Designing a minibinder against a Leucobacter UPF0102 protein

The target is KDB25_09205, a UPF0102 family protein from Leucobacter. Its binding site centres on an exposed beta strand, with a helix on one side and loops on the other.

Target sequence: MNAPDFEARPAPRRTHNQTLGARGETLAAEYLAGRGFVLLERNWRSRREGELDIVARDGAAIVAVEVKARSGTGTGHPLEAITWRKAHRLRGLLLSWMRAHGEQAEQLRVDAIGIVLRAGAAPEITHLRGIA

The starting design is a 72-residue minibinder: MPSAEDRRQERRVRAWLRLLRRLGLPLRITARPVRFGGFPYTLFESPRGSEVFVPAASAPAARRVVREFLAR

Predicted complex (target, then binder):
Amino acid sequence: MNAPDFEARPAPRRTHNQTLGARGETLAAEYLAGRGFVLLERNWRSRREGELDIVARDGAAIVAVEVKARSGTGTGHPLEAITWRKAHRLRGLLLSWMRAHGEQAEQLRVDAIGIVLRAGAAPEITHLRGIA
Amino acid sequence: MPSAEDRRQERRVRAWLRLLRRLGLPLRITARPVRFGGFPYTLFESPRGSEVFVPAASAPAARRVVREFLAR
């Protein structure tokens, strides 16, 4: 049943801004679940390589999903700074995650989700598929 | 006169389109009404490339920006 869909999940507090980032990640997770993704991991950290915001299965693919949230008063798009270098680095982190968990897949993919949060208004949601 | 919020939304839609082009993602965009989280949106989507959920109140401006960007 539809619990508050936009309520922030408090679980992974030490690696992201708790207010904006946590709300954005909750929305991104809800969005992905609604699109048929199966969530496998949240806020996984490799001590030497960085962090994956979300790991999910999308059919035959395992996908690393980078989440960026901004307030509606900011300029530019939340994903504007995404580059092939960042996407490639995230793909390397995904490979590390797969090794650590013994997971295999026919495809690997990196996606990004941008969230614009505005007081009293519906959020904007962007999903880029296959940036790497 | 468009509000500051409207102008920010238009700039974000343009930035999204430029990002698709820069990253080599498909630029064949269609739009349809949907609901998400209890809110009405217009979903702009490119098959296997990108989706943008724009609040329904901003959809007419977003459609214009998409049309103009694609050089129509």

The binder's third strand pairs with the target backbone at Ile125, His127 and Arg129. Binder side chains reach the target helix around Tyr31 and the loop at Ala122, while the binder's first helix lies along the target's His77 and Leu79. None of these binders has been made or tested, so all structures and binding effects are computed. Each variant is built on and compared with the template, the best design so far, which is initially the starting design. Mutations always refer to the binder.

The first variant, L23F, changes a leucine in the first helix that only grazes the target's Leu128 and Ile131. It is predicted to boost binding and becomes the template. Phe23 packs against target residues Ile82, Thr83, Trp84 and Ile131, so the larger ring probably fills space that leucine leaves open. Nearby, the binder's Gly49 loses its backbone bond to the target's Arg129, and Ser50 bonds there instead.

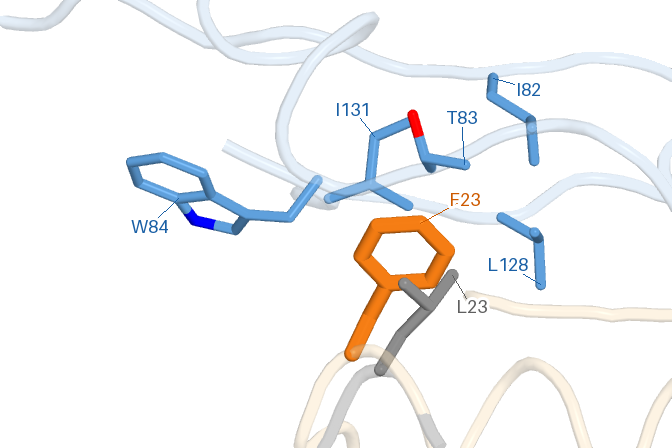
L23F beside target Ile82, Thr83, Trp84 and Ile131, with the old side chain gray, the new one orange and target residues blue. Dashes in these pictures mark polar contacts in a single prediction; the text follows the consensus of the predictions, so the two can differ.

Earlier in that helix, R8P replaces an arginine that hydrogen-bonds to the backbone of the target's Gly72 and rests on Thr73. Predicted binding is about the same, and the template stays. Pro8 makes no lasting contact, which suggests that the arginine's contacts add little.

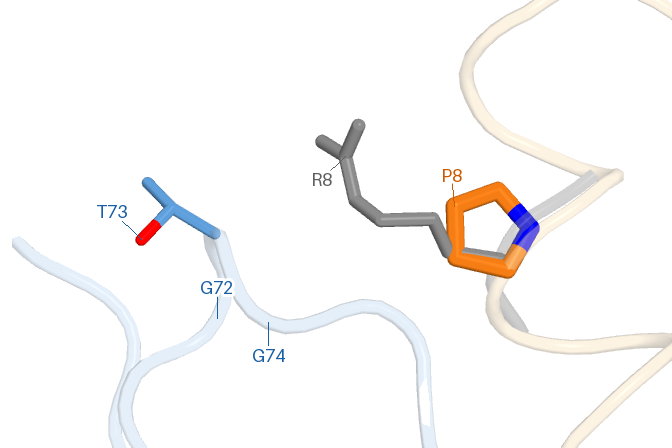
R8P near target Gly72, Thr73 and Gly74.

F53K alters the third strand, where Phe53 lies against the target's Tyr31 and Ile125 and pairs with the Ile125 backbone. The mutation is predicted to diminish binding and is dropped. Lysine only brushes these residues, and the backbone bond is gone. A flexible, charged chain is probably a poor cover for this largely nonpolar patch.

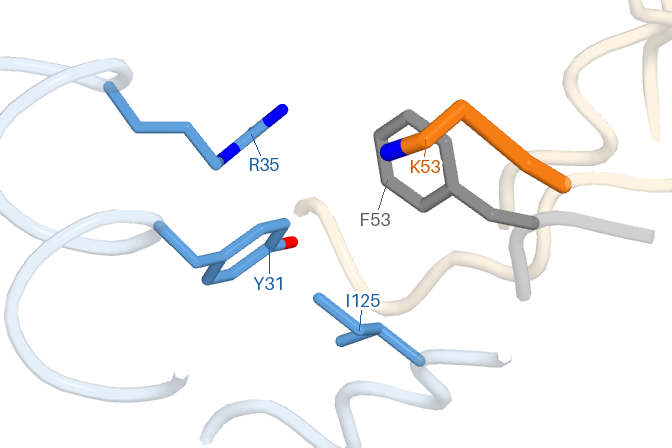
F53K with target Tyr31, Arg35 and Ile125.

L19Y and F36W come together. Leu19, in the first helix, touches the target's His77, Leu79 and Leu128, while Phe36, in the first strand, touches its Tyr31 and Ile125. The pair is predicted to diminish binding sharply, and neither is kept. Trp36 retains the same partners. Tyr19 gives up His77 and bonds to the backbone of the target's Glu80, while the binder's Arg22 loses its bonds to Glu80 and Ile82. Tyrosine may displace that arginine, though the bulkier Trp36 could also contribute.

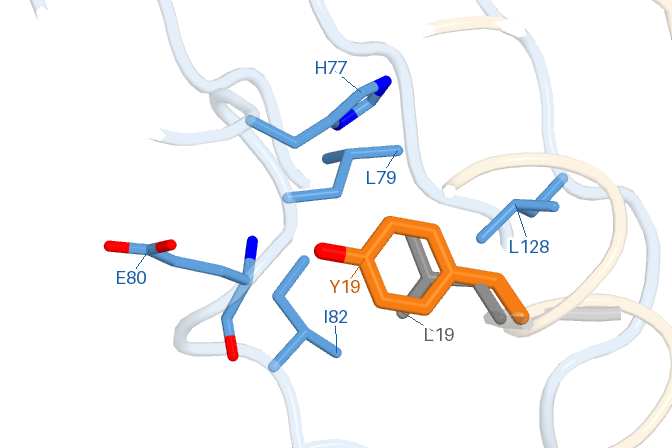
L19Y among target His77, Leu79, Glu80, Ile82 and Leu128.

Another variant combines F39W with R48E. Phe39, in the second strand, covers the target's Ala121, Ala122 and Pro123, and the loop residue Arg48 just reaches the target's Arg129. Binding is predicted to hold level, so the template is unchanged. Trp39 keeps the alanines but loses Pro123, and Glu48 bonds to Arg129 through its own backbone. The larger ring seems tolerated, and the reversed charge yields no salt bridge.

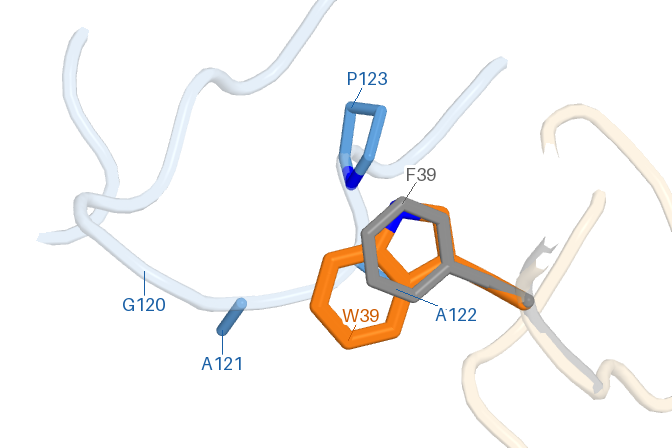
F39W against target Ala121, Ala122 and Pro123.

F39S and Y41M change both second-strand rings facing that target loop. Like Phe39, Tyr41 rests on Ala122 and Pro123, and it also hydrogen-bonds to the Pro123 backbone. This variant is predicted to diminish binding and is set aside. Neither new residue holds a contact. Broad rings probably suit the loop's small side chains, though the cost cannot be divided between the mutations.

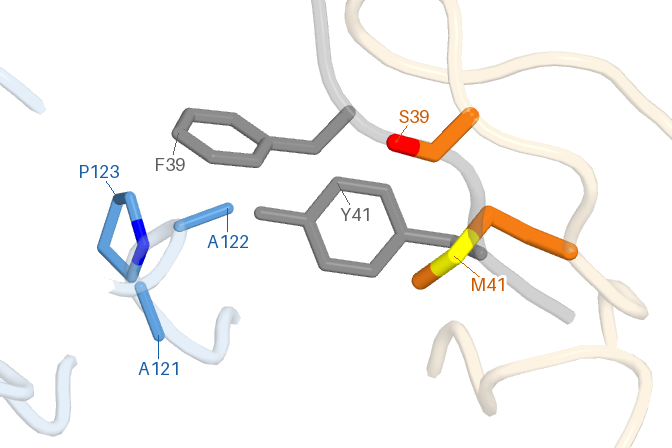
F39S and Y41M beside target Ala121, Ala122 and Pro123.

R12T is paired with F53W. In the first helix, Arg12 lies along the target's His77 and Val116 and forms a salt bridge with its Glu124, while Phe53 covers its Tyr31 and Ile125. Little change in binding is predicted, and the template stands. Trp53 preserves the packing and backbone bond, as another aromatic residue might. Thr12 makes only glancing contact, but the binder's Arg8 takes over the salt bridge, perhaps compensating.

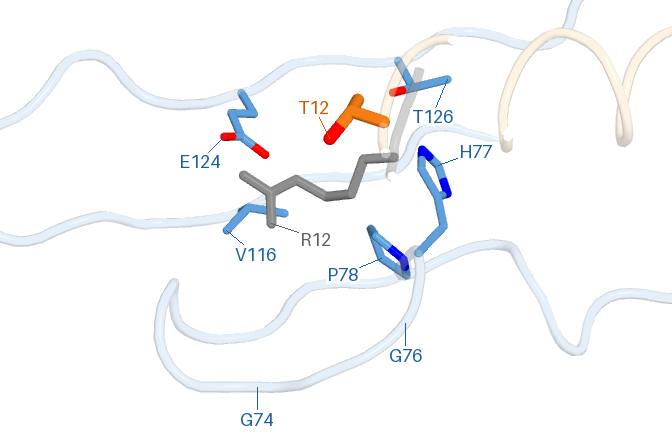
R12T near target His77, Val116, Glu124 and Thr126.

R11L and F36L change a helix arginine with no steady target contact and the first-strand ring that meets the target's Tyr31 and Ile125. Together they are predicted to diminish binding, and both are discarded. Leu11 also stays clear of the target, while Leu36 scarcely reaches Ile125. Lost ring packing is the likelier cause, although an indirect effect of R11L is possible.

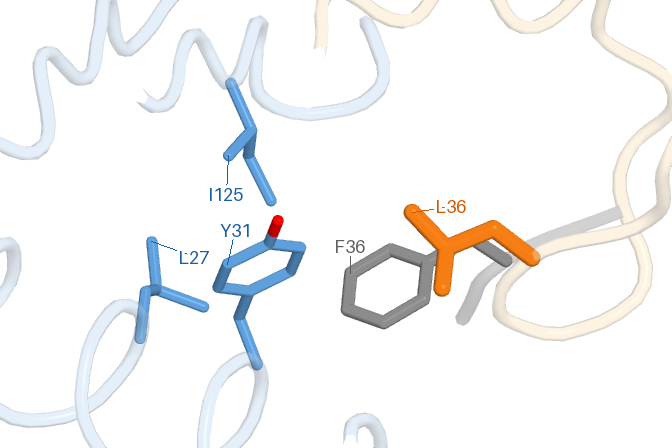
F36L with target Leu27, Tyr31 and Ile125.

S50Q and E51V are neighbours in the third strand. Ser50 bonds to the backbone of the target's Arg129. Glu51 hydrogen-bonds to the target's Tyr31, forms a salt bridge with its Arg35 and pairs with its His127 backbone. Predicted binding diminishes greatly, so the template stays. Gln50 keeps its bond and adds packing, whereas Val51 retains only His127. The loss of glutamate's polar links to the target helix probably matters most, since strand pairing survives.

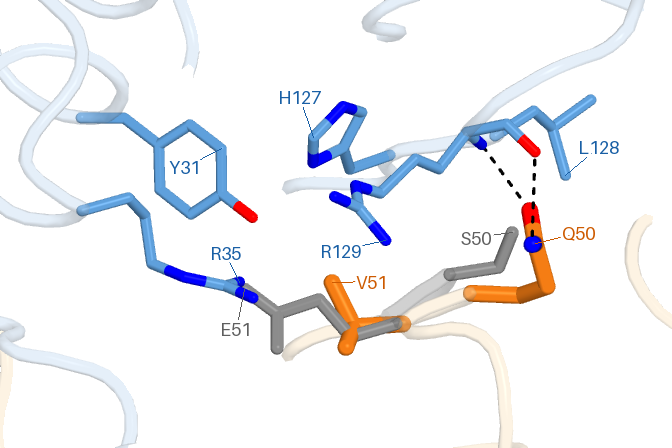
S50Q and E51V with target Tyr31, Arg35, His127 and Arg129.

F53V, on its own, replaces the ring over the target's Tyr31 and Ile125. It is predicted to diminish binding steeply and is not kept. Val53 still packs and pairs with Ile125 but misses Tyr31, and the binder's Arg12 and Val52 lose packing too. Valine generally suits strands, but this position appears to need an aromatic ring's reach.

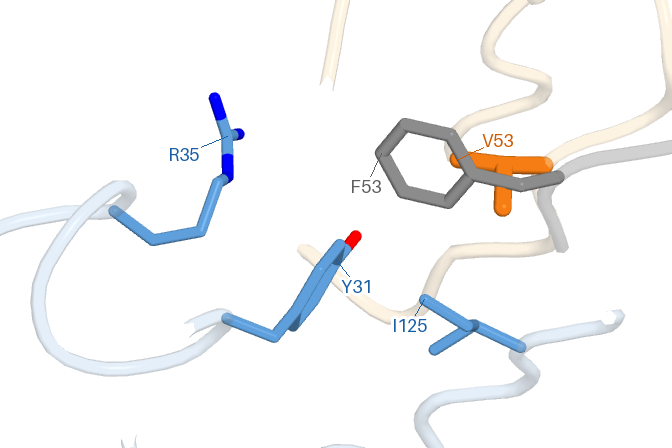
F53V beside target Tyr31, Arg35 and Ile125.

L25A and A57S both fall in binder loops. Leu25 lightly touches the target's Arg129, Gly130 and Ile131, and Ala57 has no steady partner. The variant is predicted to diminish binding and is left behind. Neither replacement contacts the target, and the binder's Leu19 slips off the target's His77. Leu25 may help position the helix, but these small contact changes do not fully explain the result.

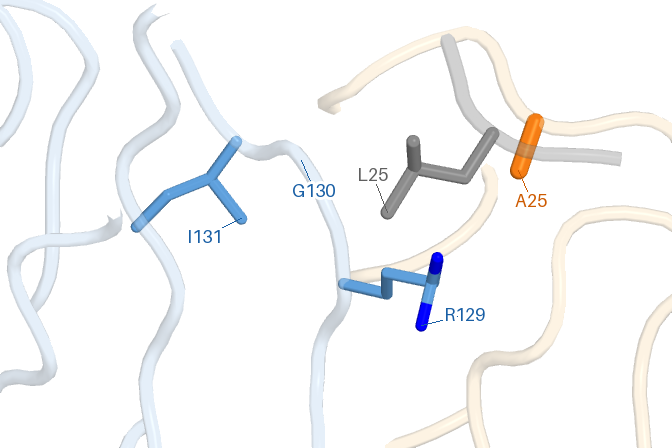
L25A near target Arg129, Gly130 and Ile131.

F39Y and R48N change the ring on the target's Ala121, Ala122 and Pro123 and the loop arginine that skims its Arg129. The combination is predicted to boost binding, and both mutations join L23F in the template. Tyr39 keeps the loop packing, Asn48 hydrogen-bonds with Arg129 through both backbone and side chain, and the backbone of the binder's Arg22 gains a bond to the target's Trp84. Added hydrogen bonds with packing preserved plausibly explain the gain, though neither mutation is tested alone.

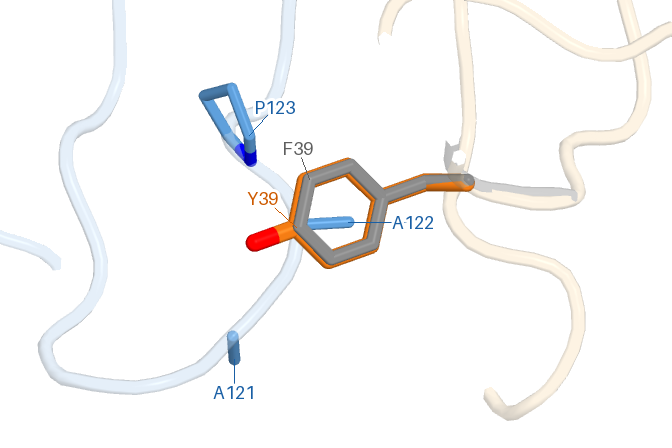
F39Y against target Ala121, Ala122 and Pro123.

R12L and A15S sit about a helical turn apart. Arg12 touches the target's His77 and Val116 and bridges to its Glu124, and Ala15 also touches His77. These mutations are predicted to boost binding and enter the template. Leu12 now packs against Glu124, Ser15 stays on His77, and the binder's Arg8 supplies the salt bridge. The binder's Phe23 also gains the target's Leu128. Arg8 makes the same switch in the R12T variant without a net benefit, so the gain may come from leucine's packing, from the serine, or from both.

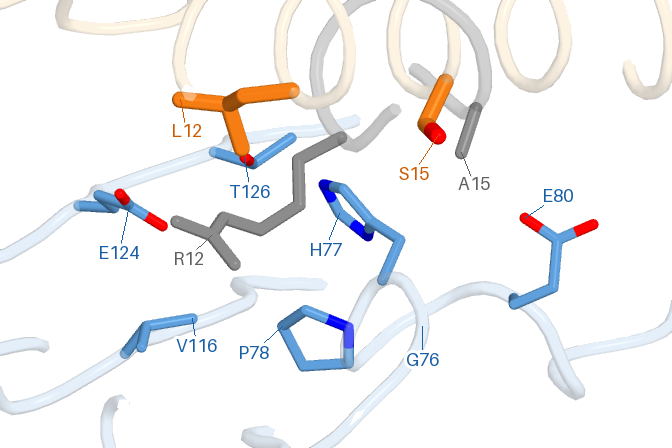
R12L and A15S with target His77, Val116 and Glu124.

Y39V and E51W replace the tyrosine on the target's Ala121 to Pro123 loop and the glutamate linked to its Tyr31, Arg35 and His127. Binding is predicted to diminish markedly, and the template is retained. Val39 loses the loop. Trp51 packs broadly and keeps the hydrogen bonds, but cannot form the salt bridge, and the binder's Phe36 loses the target's Leu27 and Glu30. Extra bulk apparently cannot make up for the missing ring and charge.

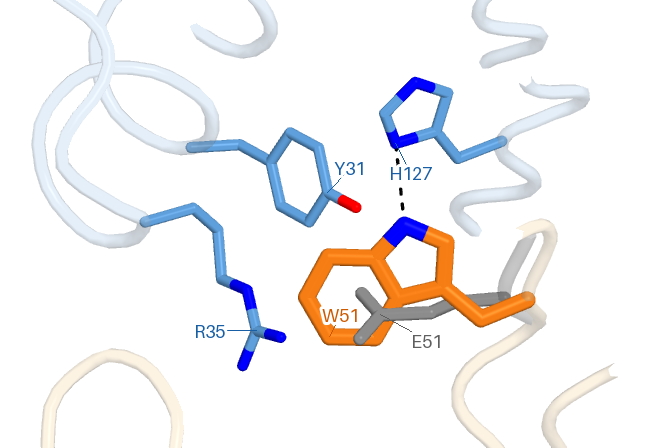
E51W among target Tyr31, Arg35 and His127.

In the first helix, W16F changes a tryptophan resting on the target's Thr126. The predicted effect is negligible, so the template keeps Trp16. Phe16 touches both Thr126 and Leu128, suggesting that either ring serves here.

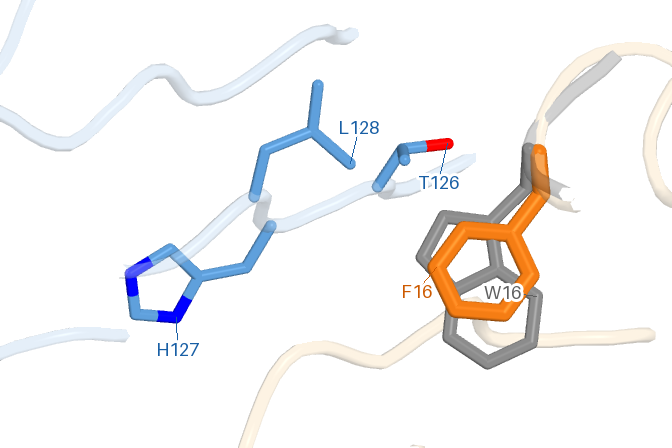
W16F beside target Thr126, His127 and Leu128.

L20A and L25F alter two leucines with light contacts, Leu20 in the helix to the target's Leu128 and Leu25 in the loop to its Arg129 through Ile131. They are predicted to diminish binding and are dropped. Ala20 loses contact, while Phe25 packs against Leu128, Arg129 and Gly130. That added packing leaves the outcome unexplained by contacts alone, and the leucines may be supporting the binder's own fold.

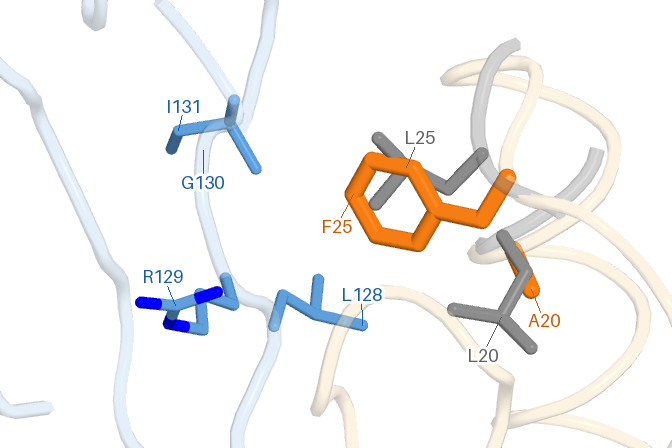
L20A and L25F near target Leu128, Arg129, Gly130 and Ile131.

G49D accompanies F53V in the third strand. Gly49 skirts the target's His127 and Arg129, and Phe53 spans its Tyr31 and Ile125. The pair is predicted to diminish binding severely and is not carried forward. Asp49 gains a salt bridge with Arg129, but Val53 again misses Tyr31. Since F53V alone is similarly costly on an earlier template, it probably dominates here.

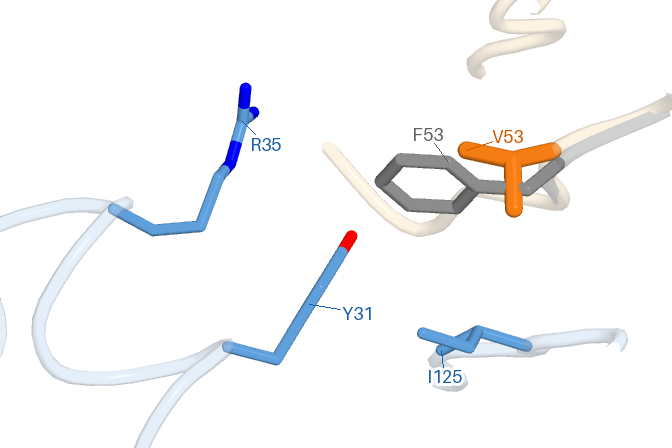
F53V with target Tyr31, Arg35 and Ile125.

R8Y and S50Y introduce tyrosines into the helix and third strand. Arg8 bonds to the target's Gly72 backbone and bridges to its Glu124, close to the like-charged Arg118, while Ser50 bonds to its Arg129 backbone. Predicted binding is essentially unchanged, and the template stays. Tyr8 keeps the Gly72 bond, packs along the target's Thr73 to Thr75 and Val116, and bonds to Thr75. Tyr50 trades its hydrogen bond for contact with the target's Leu128. The new contacts may simply balance those lost.

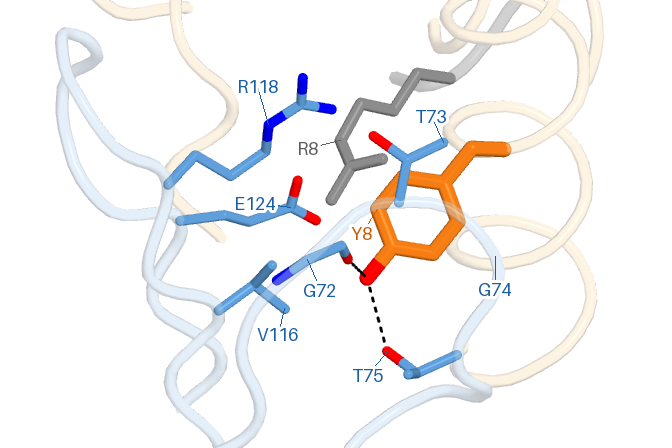
R8Y with target Gly72 to Thr75, Val116, Arg118 and Glu124.

The best design overall carries R12L, A15S, L23F, F39Y and R48N. It is predicted to bind far better than the starting design, and its interface is modelled with confidence.

Final sequence: MPSAEDRRQERLVRSWLRLLRRFGLPLRITARPVRFGGYPYTLFESPNGSEVFVPAASAPAARRVVREFLAR

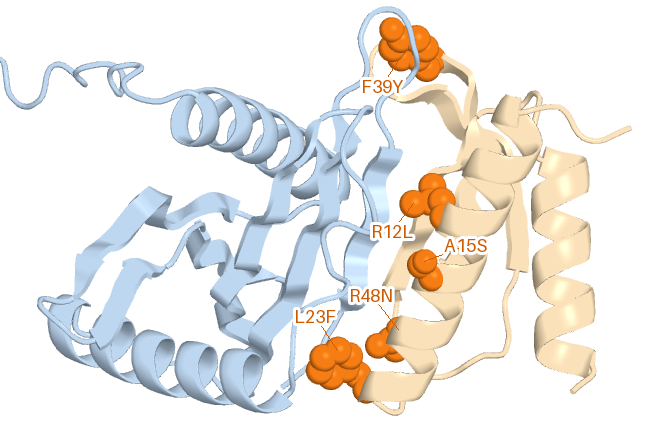
The final complex, with the target pale blue, the binder pale orange and side chains that differ from the start as orange spheres.

The predictions favor a binder that pairs with the target strand at Ile125 and His127 and covers the surfaces on either side. Toward the target's Tyr31 and Ile125, they favor aromatic rings at binder positions 36 and 53, with phenylalanine sufficient at both, and glutamate at 51 to meet the target's Tyr31 and Arg35. The target loop around Ala122 appears best served by rings at binder positions 39 and 41. On the binder helix, phenylalanine at 23 is the one individually supported gain, and Leu19 and Arg22 appear worth preserving. Leu12 with Ser15, and Tyr39 with Asn48, are favored as pairs, while binder positions 8 and 16 tolerate change.

The predictions argue against lysine and especially valine at binder position 53. With less certainty, because the mutations come in pairs, they also argue against removing the rings at 36, 39 and 41, losing the charge at 51, enlarging 19 and 36 together, or replacing the leucines at 20 and 25. New contacts elsewhere are not expected to make up for losing the central rings or the glutamate.